Shaping a nanobody against a C_GCAxxG_C_C family protein

The surface covered by this nanobody runs from the target's amino terminus along its first helix and the following loop, then across to neighbouring helices. It mixes leucine, isoleucine and methionine side chains with histidines and exposed backbone groups, offering both nonpolar contact and hydrogen bonds. The target is a C_GCAxxG_C_C family protein from Candidatus Cloacimonadota, or possibly one domain of it. All structures and binding effects described here come from computation rather than measurement.

Target sequence: MIKSKHAELLFDSGLSCSQAVLGAFIKELNLPHPIAMKISSAFGGGMAGSRETCGAVTGALMVIGLKYGRILPDDLDAKEKTYELSKELFQSFECKYKSLLCRELKLDDTSTPAKKQLDHLKCTDYVKDAVKIVEELFREYPIK

Starting nanobody: EVQLVESGGGLVQAGGSLRLSCVASGIALGDLFPAWYRQPPGNERDWVATIYGSRIKYADSVKGRFTVSRDNAKNTLYLQMNSLEPEDTATYYCWDLWYEIWGQGTLVTVSS

The predicted pose of the binder on its target:
């Protein structure tokens, strides 16, 4: 099953963008799903609904951190690699969508069913593309 | 070990009904993200329905005819299939998104 399809199913189930993106990687990264769902919960709606950084992007940051992040404070190589890959994520996402912010990425007005559906479809694309960007990063920067 | 085992498939006439069961073992069904898929002869597996919490979603081709339910006490997921059509002929699979596991499948044949 393709990870972007997993994320789409998660998002369509009513989970947030951040939960959907992180959830698509939990099997590969051995993260128990109850923990994954809880830690990503507050990042929905651009961090607690504040329309700040897109949950698809913050979910992807959690995935990058899970694979490459440091545990010990003196592991500067892991810190630097994690930041580098995260900046690549930002650059790739911004190249396509011109923003990382929910308030710029989502519709301001979802008062009609058609606008609500359009907003949902836009967010589905953000989720799927964030997953694809992370998959490409994983291929470019393997850990053995 | 987490396992999913489907049952209830068989031969049914068009317009008839059939109920499939998927028994989970090794984990509580409430901790899963289960789905029904089907594979028509010679084709790829197609998504049929998902249930997660109180949210149930159906493929357009089965909406209004199929109903997903679960019984947590029996650790069993059900697919009630009504108004069956020959196009519903397939092997039906239970699947879980979290563990990425499939059951063995149960064959449903709908004759005209």
């Amino acid at each position: 099953m393709i990870k972007s399809k997993h994320a789409e199913l998660l998002f369509d189930s009513g989970l947030s963008c951040s939960q959907a993106v992180l959830g698509a990687f939990i099997k590969e990264l051995n993260l128990p799903h109850p923990i994954a769902m809880k830690i990503s919960s507050a990042f929905g709606g651009g961090m607690a609904g504040s329309r700040e950084t897109c949950g698809a992007v913050t979910g992807a940051l959690m995935v990058i951190g899970l694979k490459y992040g440091r545990i010990l404070p003196d592991d500067l190589d892991a810190k630097e690699k994690t930041y580098e890959l995260s900046k690549e994520l930002f650059q790739s996402f911004e190249c396509k969508y011109k923003s990382l912010l929910c308030r710029e990425l989502k519709l301001d007005d979802t008062s009609t069913p058609a606008k609500k559906q359009l907003d949902h479809l836009k967010c589905t694309d953000y989720v799927k593309d964030a997953v694809k960007i992370v998959e490409e990063l994983f291929r470019e920067y393997p850990i053995k | 070990e987490v396992q999913l085992v489907e049952s209830g498939g068989g031969l049914v006439q068009a317009g008839g009904s059939l109920r499939l069961s998927c028994v989970a073992s090794g984990i509580a069904l409430g901790d899963l993200f289960p789905a029904w898929y089907r594979q028509p002869p010679g084709n790829e597996r197609d998504w049929v329905a998902t249930i997660y919490g109180s949210r149930i979603k159906y493929a357009d081709s089965v909406k209004g005819r199929f109903t997903v339910s679960r019984d947590n006490a029996k650790n069993t997921l059900y697919l009630q299939m009504n108004s069956l059509e020959p196009e519903d002929t397939a092997t039906y699979y239970c699947w879980d998104l979290w563990y990425e596991i499939w059951g063995q499948g149960t064959l449903v044949t709908v004759s005209s």

Residues are numbered sequentially along each chain, not by an antibody convention. At the outset, the binder's CDR3 loop lays W95 and L97 against the target's first helix, while W98 reaches target L10, I26, H33 and M37. Binder F33 in CDR1 and Y52 in CDR2 meet target S13, and framework residues Y37 and W102 touch target M1. Each round edits the binder and is compared with the parent, the best design up to that point.

Round 1 introduces L97I and Y99F, and the variant is predicted to bind worse. I97 keeps leucine's contacts with target L9 and L10 but loses H6, perhaps because it branches closer to the backbone. F99 preserves the backbone hydrogen bond to target K27, which needs no hydroxyl. Elsewhere, binder D31 loses its bond to target H33, and W95 leaves target L9. The starting design remains the parent.

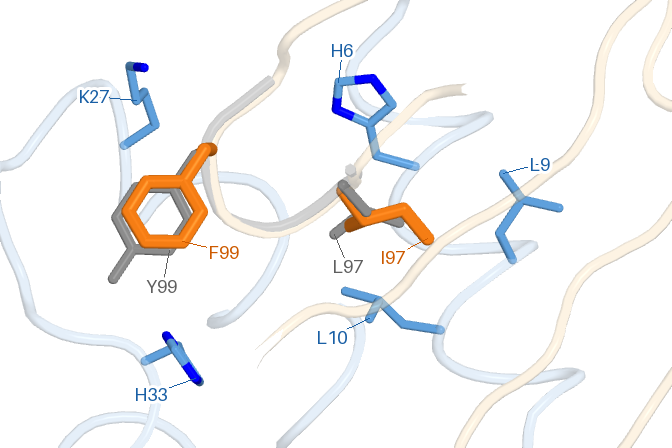
L97I and Y99F near target H6, L9, L10 and K27, with old side chains in gray, new ones in orange and target residues in blue. Dashes in these pictures mark polar contacts in a single prediction; the text counts only contacts that most of the models share.

In round 2, F33L, R55Y and L97M are predicted to diminish binding greatly. In the parent, F33 and L97 both rest against target L10, while R55 only grazes S13 and G14. The variant has no reliable placement on the target. Altering both partners of L10 at once may be the cause, and the edits are dropped.

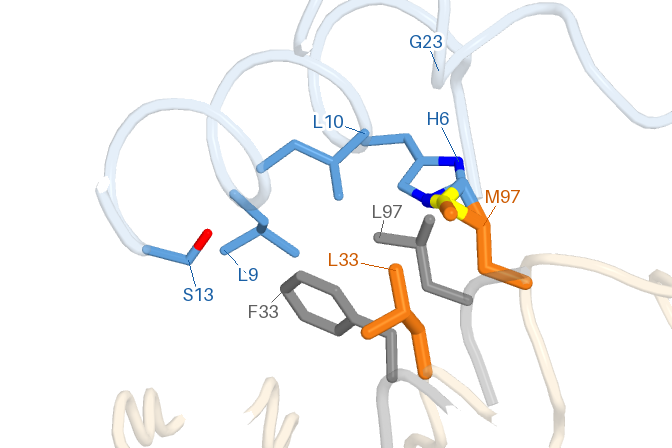
L97M and F33L beside target H6, L9, L10 and S13.

With W95L and E100N in round 3, the modelled interaction gets stronger. The tryptophan had covered target M1, H6 and L9, whereas leucine merely brushes L9. N100 keeps glutamate's contact with H6 and exchanges K27 for M1. The binder also shifts: Y37 moves from target M1 to L9, Y52 hydrogen-bonds to the backbone of S13, and the backbone of L97 bonds to H6. Binder D31 gives up its bond to target H33, and F33 leaves L10. The smaller side chains may permit a better seating, though neither can be credited alone. This design becomes the parent.

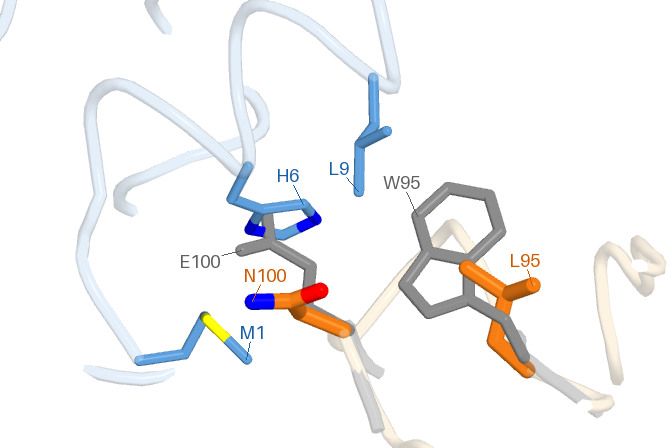
E100N and W95L near target M1, H6 and L9, with the old binder laid onto the new pose.

Round 4 brings L97R and N100G, whose predicted effect is strongly negative. Arginine retains the backbone bond to target H6 but trades L9 for S13, and glycine all but loses asparagine's contacts with M1 and H6. Binder W98 gains target L10 and L15, yet this apparently cannot offset the thinner coverage of the first helix. Neither edit is kept.

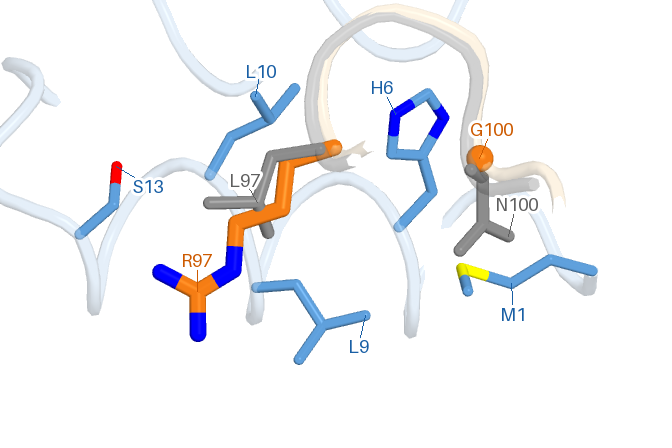
L97R and N100G among target M1, H6, L9 and S13.

The round 5 variant, with Y52S, Y99S and N100I, is predicted to bind more weakly. S52 has no lasting contact where tyrosine bonded to the backbone of target S13. Y99 had lain against target I26 and hydrogen-bonded to H33, but serine only skims K27. I100 still meets M1 and H6, and binder W98 gains L10. Serine's short reach is the likely problem, since it keeps a hydroxyl but makes neither tyrosine's bond. The parent stands.

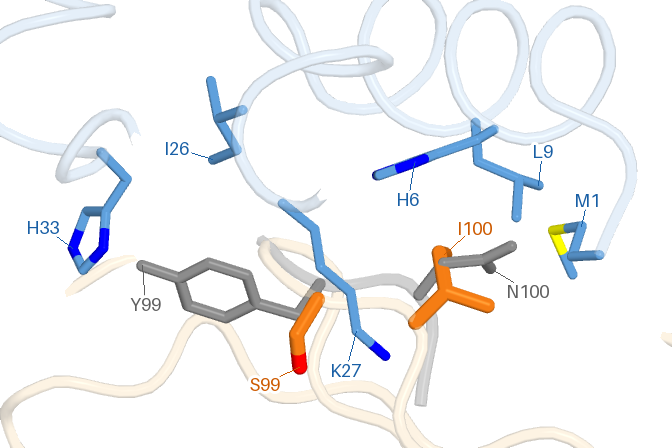
N100I and Y99S with target M1, H6, I26, K27 and H33.

Round 6 combines F33S, L95R and Y99G, and predicted binding is much worse, with no dependable model of the complex. The edits remove the rings that met target S13, I26 and H33, and put a charge where leucine lightly touched L9. Any of these could unseat the binder, and all are discarded.

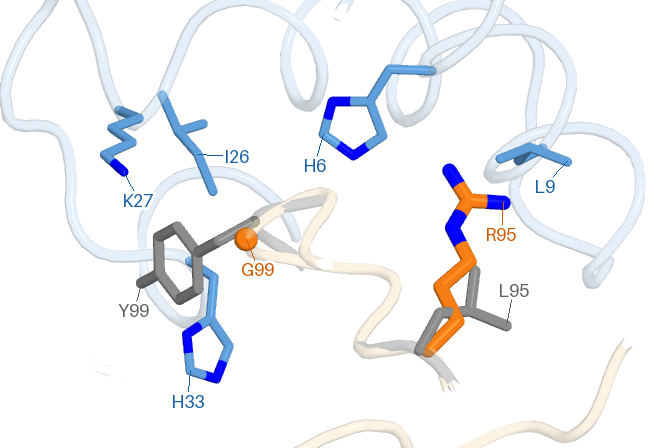
Y99G and L95R near target L9, I26 and H33, with the variant laid onto the parent's pose.

In round 7, D31W, L95I and N100D are predicted to boost binding. Where D31 hardly reached target H33, tryptophan lies against both H33 and P34, whose rings suit a broad aromatic face. D100 keeps asparagine's contacts with M1 and H6 and adds a hydrogen bond to the M1 backbone, where a carboxylate may be favoured by the positive amino terminus. I95 gives up leucine's faint touch on L9, while binder W98 regains target L10. The gain plausibly comes from positions 31 and 100, and all three edits pass into the new parent.

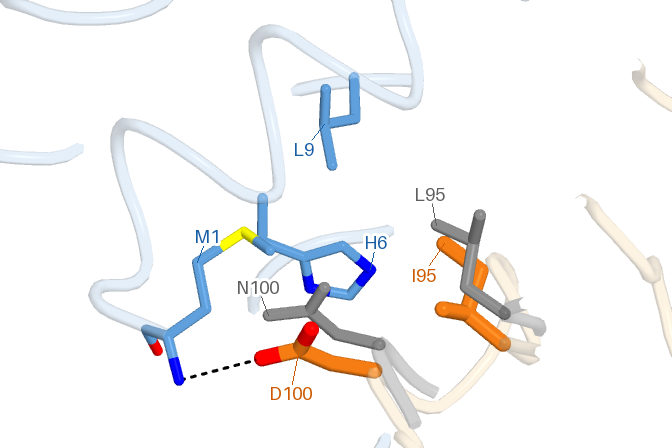
N100D and L95I beside target M1, H6 and L9.

F33T, W98N and D100I follow in round 8, and the modelled interaction becomes far weaker. The parent's W98 spans target L10, H33 and M37 and hydrogen-bonds to H33, an area asparagine is too small to cover. The ring beside target S13 and the carboxylate at M1 also go. No convincing binding arrangement emerges, so the parent is retained.

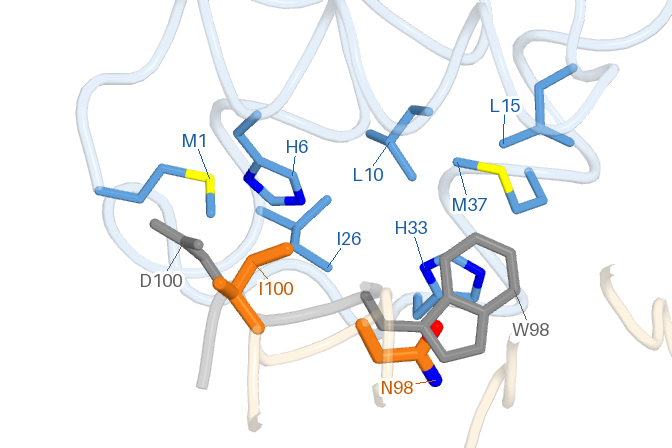
W98N and D100I near target M1, H6, L10, H33 and M37.

Round 9 pairs W98F with D100E, and the variant is predicted to bind far more weakly. Both edits look conservative, yet the binder's position becomes uncertain. Phenylalanine is smaller than tryptophan and has no ring NH to offer target H33, while glutamate carries its charge farther out than the aspartate that bonded to M1. Exact geometry seems to matter, and the pair is rejected.

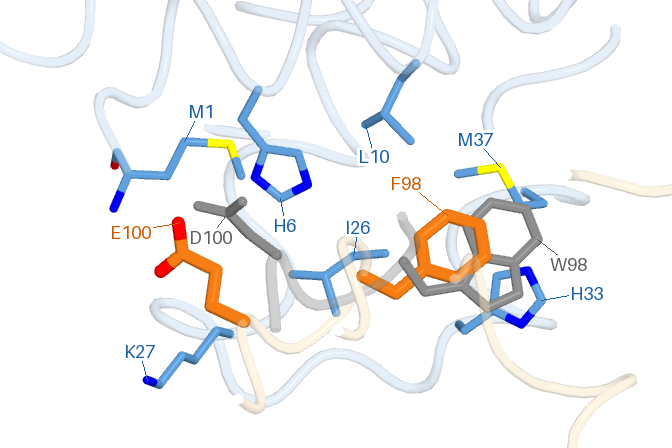
W98F and D100E with target M1, H6, L10, H33 and M37.

For L97E, Y99H and D100L in round 10, the predicted effect is sharply negative. The complex cannot be modelled with confidence, so the explanation rests on the parent's contacts. Glutamate puts a charge where leucine met target L9, and L100 has no side-chain acceptor for the M1 backbone. Histidine may be too short to replace Y99, which now touches target I26 and H33 and bonds to H33, including its backbone. The parent is unchanged.

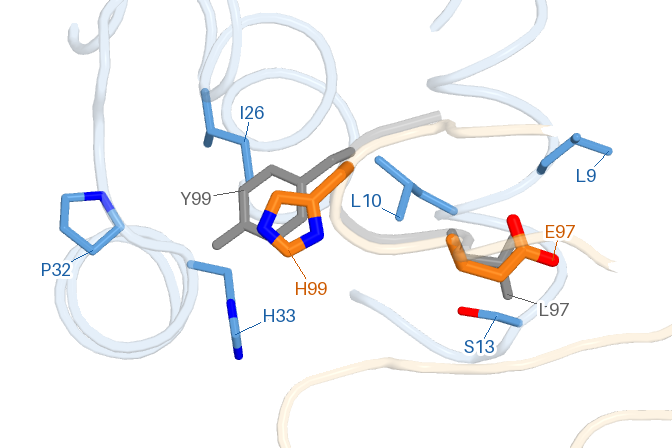
Y99H and L97E near target L9, I26 and H33, with the variant superposed on the parent's pose.

Round 11 tries F33L, Y52D and L97K, which are predicted to diminish binding severely. Both aromatic partners of target S13 are replaced, and a charged lysine takes over the nonpolar contact with L9. These changes probably undermine one continuous patch, although the variant yields no trustworthy structure to show how. It is set aside.

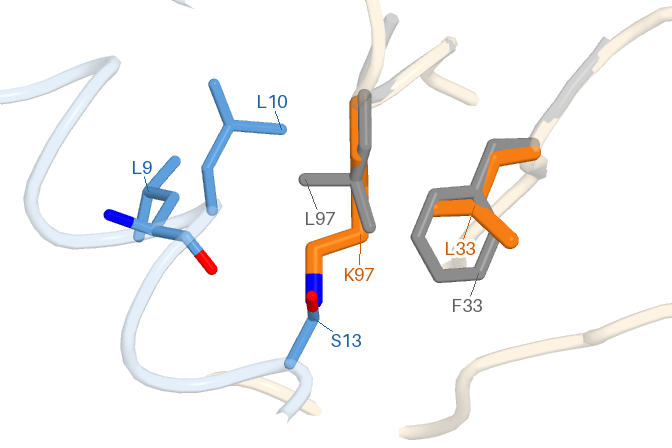
L97K and F33L by target L9, L10 and S13, with the variant placed on the parent's pose.

With W31G, Y52R and L97F, the round 12 design is predicted to bind much worse and finds no well-defined position. Glycine removes the ring covering target H33 and P34, a flexible arginine replaces the tyrosine bonded to S13, and phenylalanine adds bulk beside L9. Their separate costs are unknown, and none is carried forward.

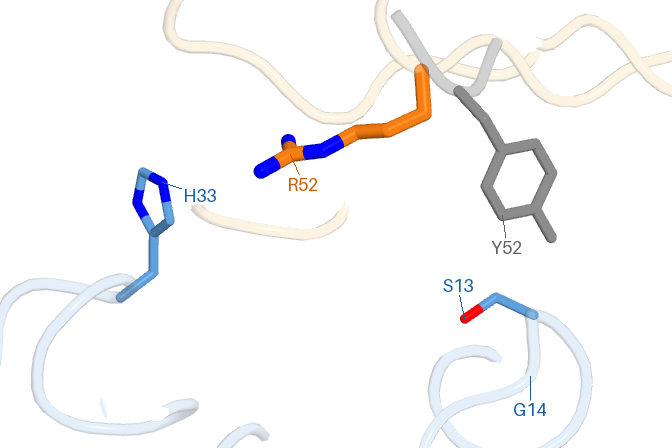
Y52R near target S13, G14 and H33, with the variant overlaid on the parent's pose.

Round 13 makes L97Y, Y99T and D100F, and the modelled interaction weakens greatly. Y97 keeps leucine's contacts with target H6 and L9 and adds S13, while F100 spreads over M1, K5, H6 and L9. However, the hydrogen bond to M1 disappears, and binder W102 loses M1 as well. T99 abandons I26 and H33 for glancing contact with M1 and H6. Extra nonpolar contact appears a poor exchange for those hydrogen bonds, and the parent stays.

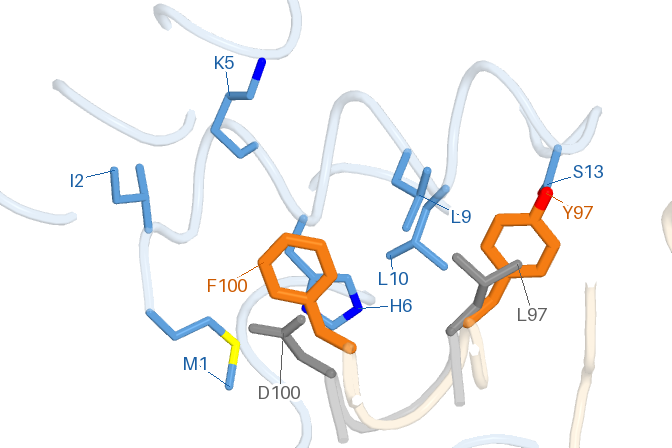
D100F and L97Y against target M1, K5, H6, L9 and S13.

In round 14, F33I, Y52G and L97D have a large negative predicted effect, leaving no credible docking. Target S13 is deprived of both neighbouring rings and the tyrosine's hydrogen bond. A carboxylate in place of the leucine beside target L9 may also be costly to bury. These edits are not adopted.

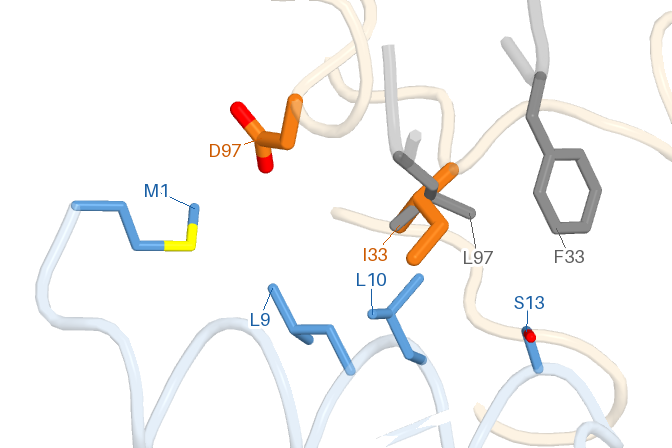
L97D and F33I near target L9, L10 and S13.

The round 15 edits, F33Y, Y52F and Y99N, give a design predicted to bind far more weakly, again without a settled pose. Position 33 gains a hydroxyl near target S13, while position 52 loses the one that presumably bonded to its backbone. Asparagine is unlikely to span target I26 and H33 as tyrosine did. The parent is kept.

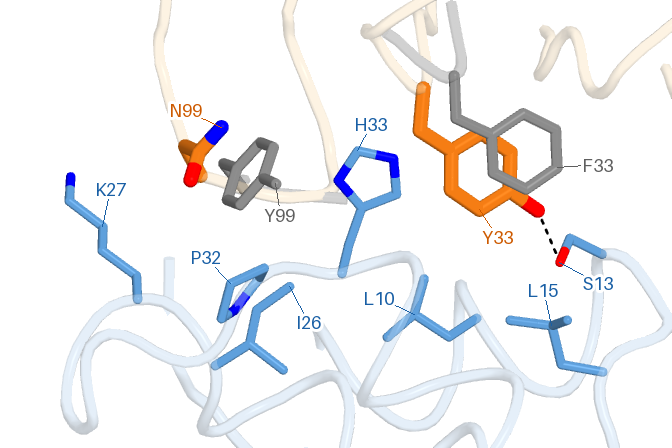
Y99N and F33Y with target S13, I26 and H33.

Round 16 applies W31D and D100E, restoring two starting residues, and predicted binding gets much weaker. D31 loses target P34 and scarcely meets H33, while E100 keeps H6 but loses M1 and its hydrogen bond. Binder W98 also leaves target L10, and Y99 loses its close contact with H33 and its bond to that backbone. Since I95 is unchanged, the result supports the value of W31 and D100 as a pair, and both stay.

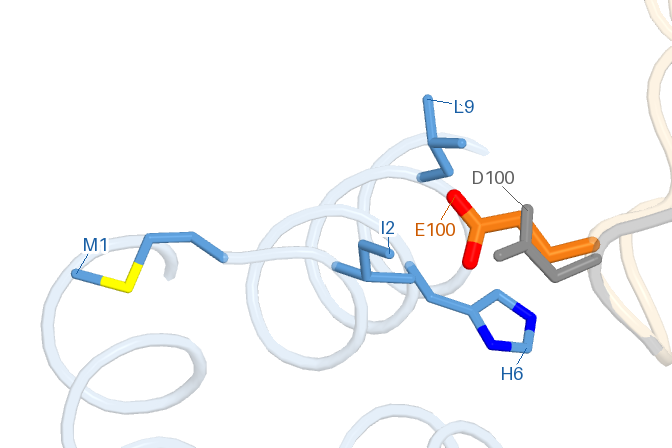
D100E beside target M1, I2, H6 and L9.

The best design overall is therefore that of round 7. It differs from the start by D31W, W95I and E100D, has a confidently modelled interface, and is predicted to bind far more tightly.

Final nanobody: EVQLVESGGGLVQAGGSLRLSCVASGIALGWLFPAWYRQPPGNERDWVATIYGSRIKYADSVKGRFTVSRDNAKNTLYLQMNSLEPEDTATYYCIDLWYDIWGQGTLVTVSS

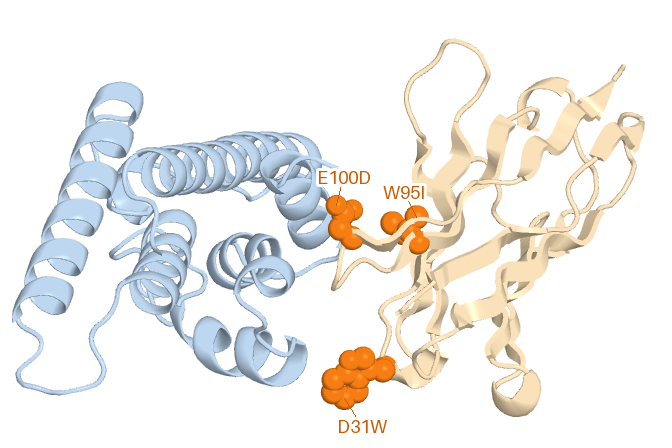
The whole final complex, with the target in pale blue, the binder in pale orange and side chains that differ from the start as orange spheres.

The predictions favour a binder that surrounds target H33 with large aromatic side chains: W31 extending to P34, W98 to L10 and M37, and Y99 to I26, the latter two also supplying hydrogen bonds. At the target's amino terminus they favour a short acidic residue, D100, bonded to the M1 backbone, with W102 alongside. Along the first helix, they favour L97 and Y37 against target L9, and F33 and Y52 at S13, with the tyrosine bonded to the backbone. Binder position 95 can be aliphatic and needs no lasting target contact.

The changes to avoid, by these predictions, are shrinking the rings around target H33, replacing either aromatic residue at S13, putting charge or extra bulk at binder position 97, and lengthening D100 or making it nonpolar. Because edits always came in groups, these preferences are inferences from combinations rather than isolated effects.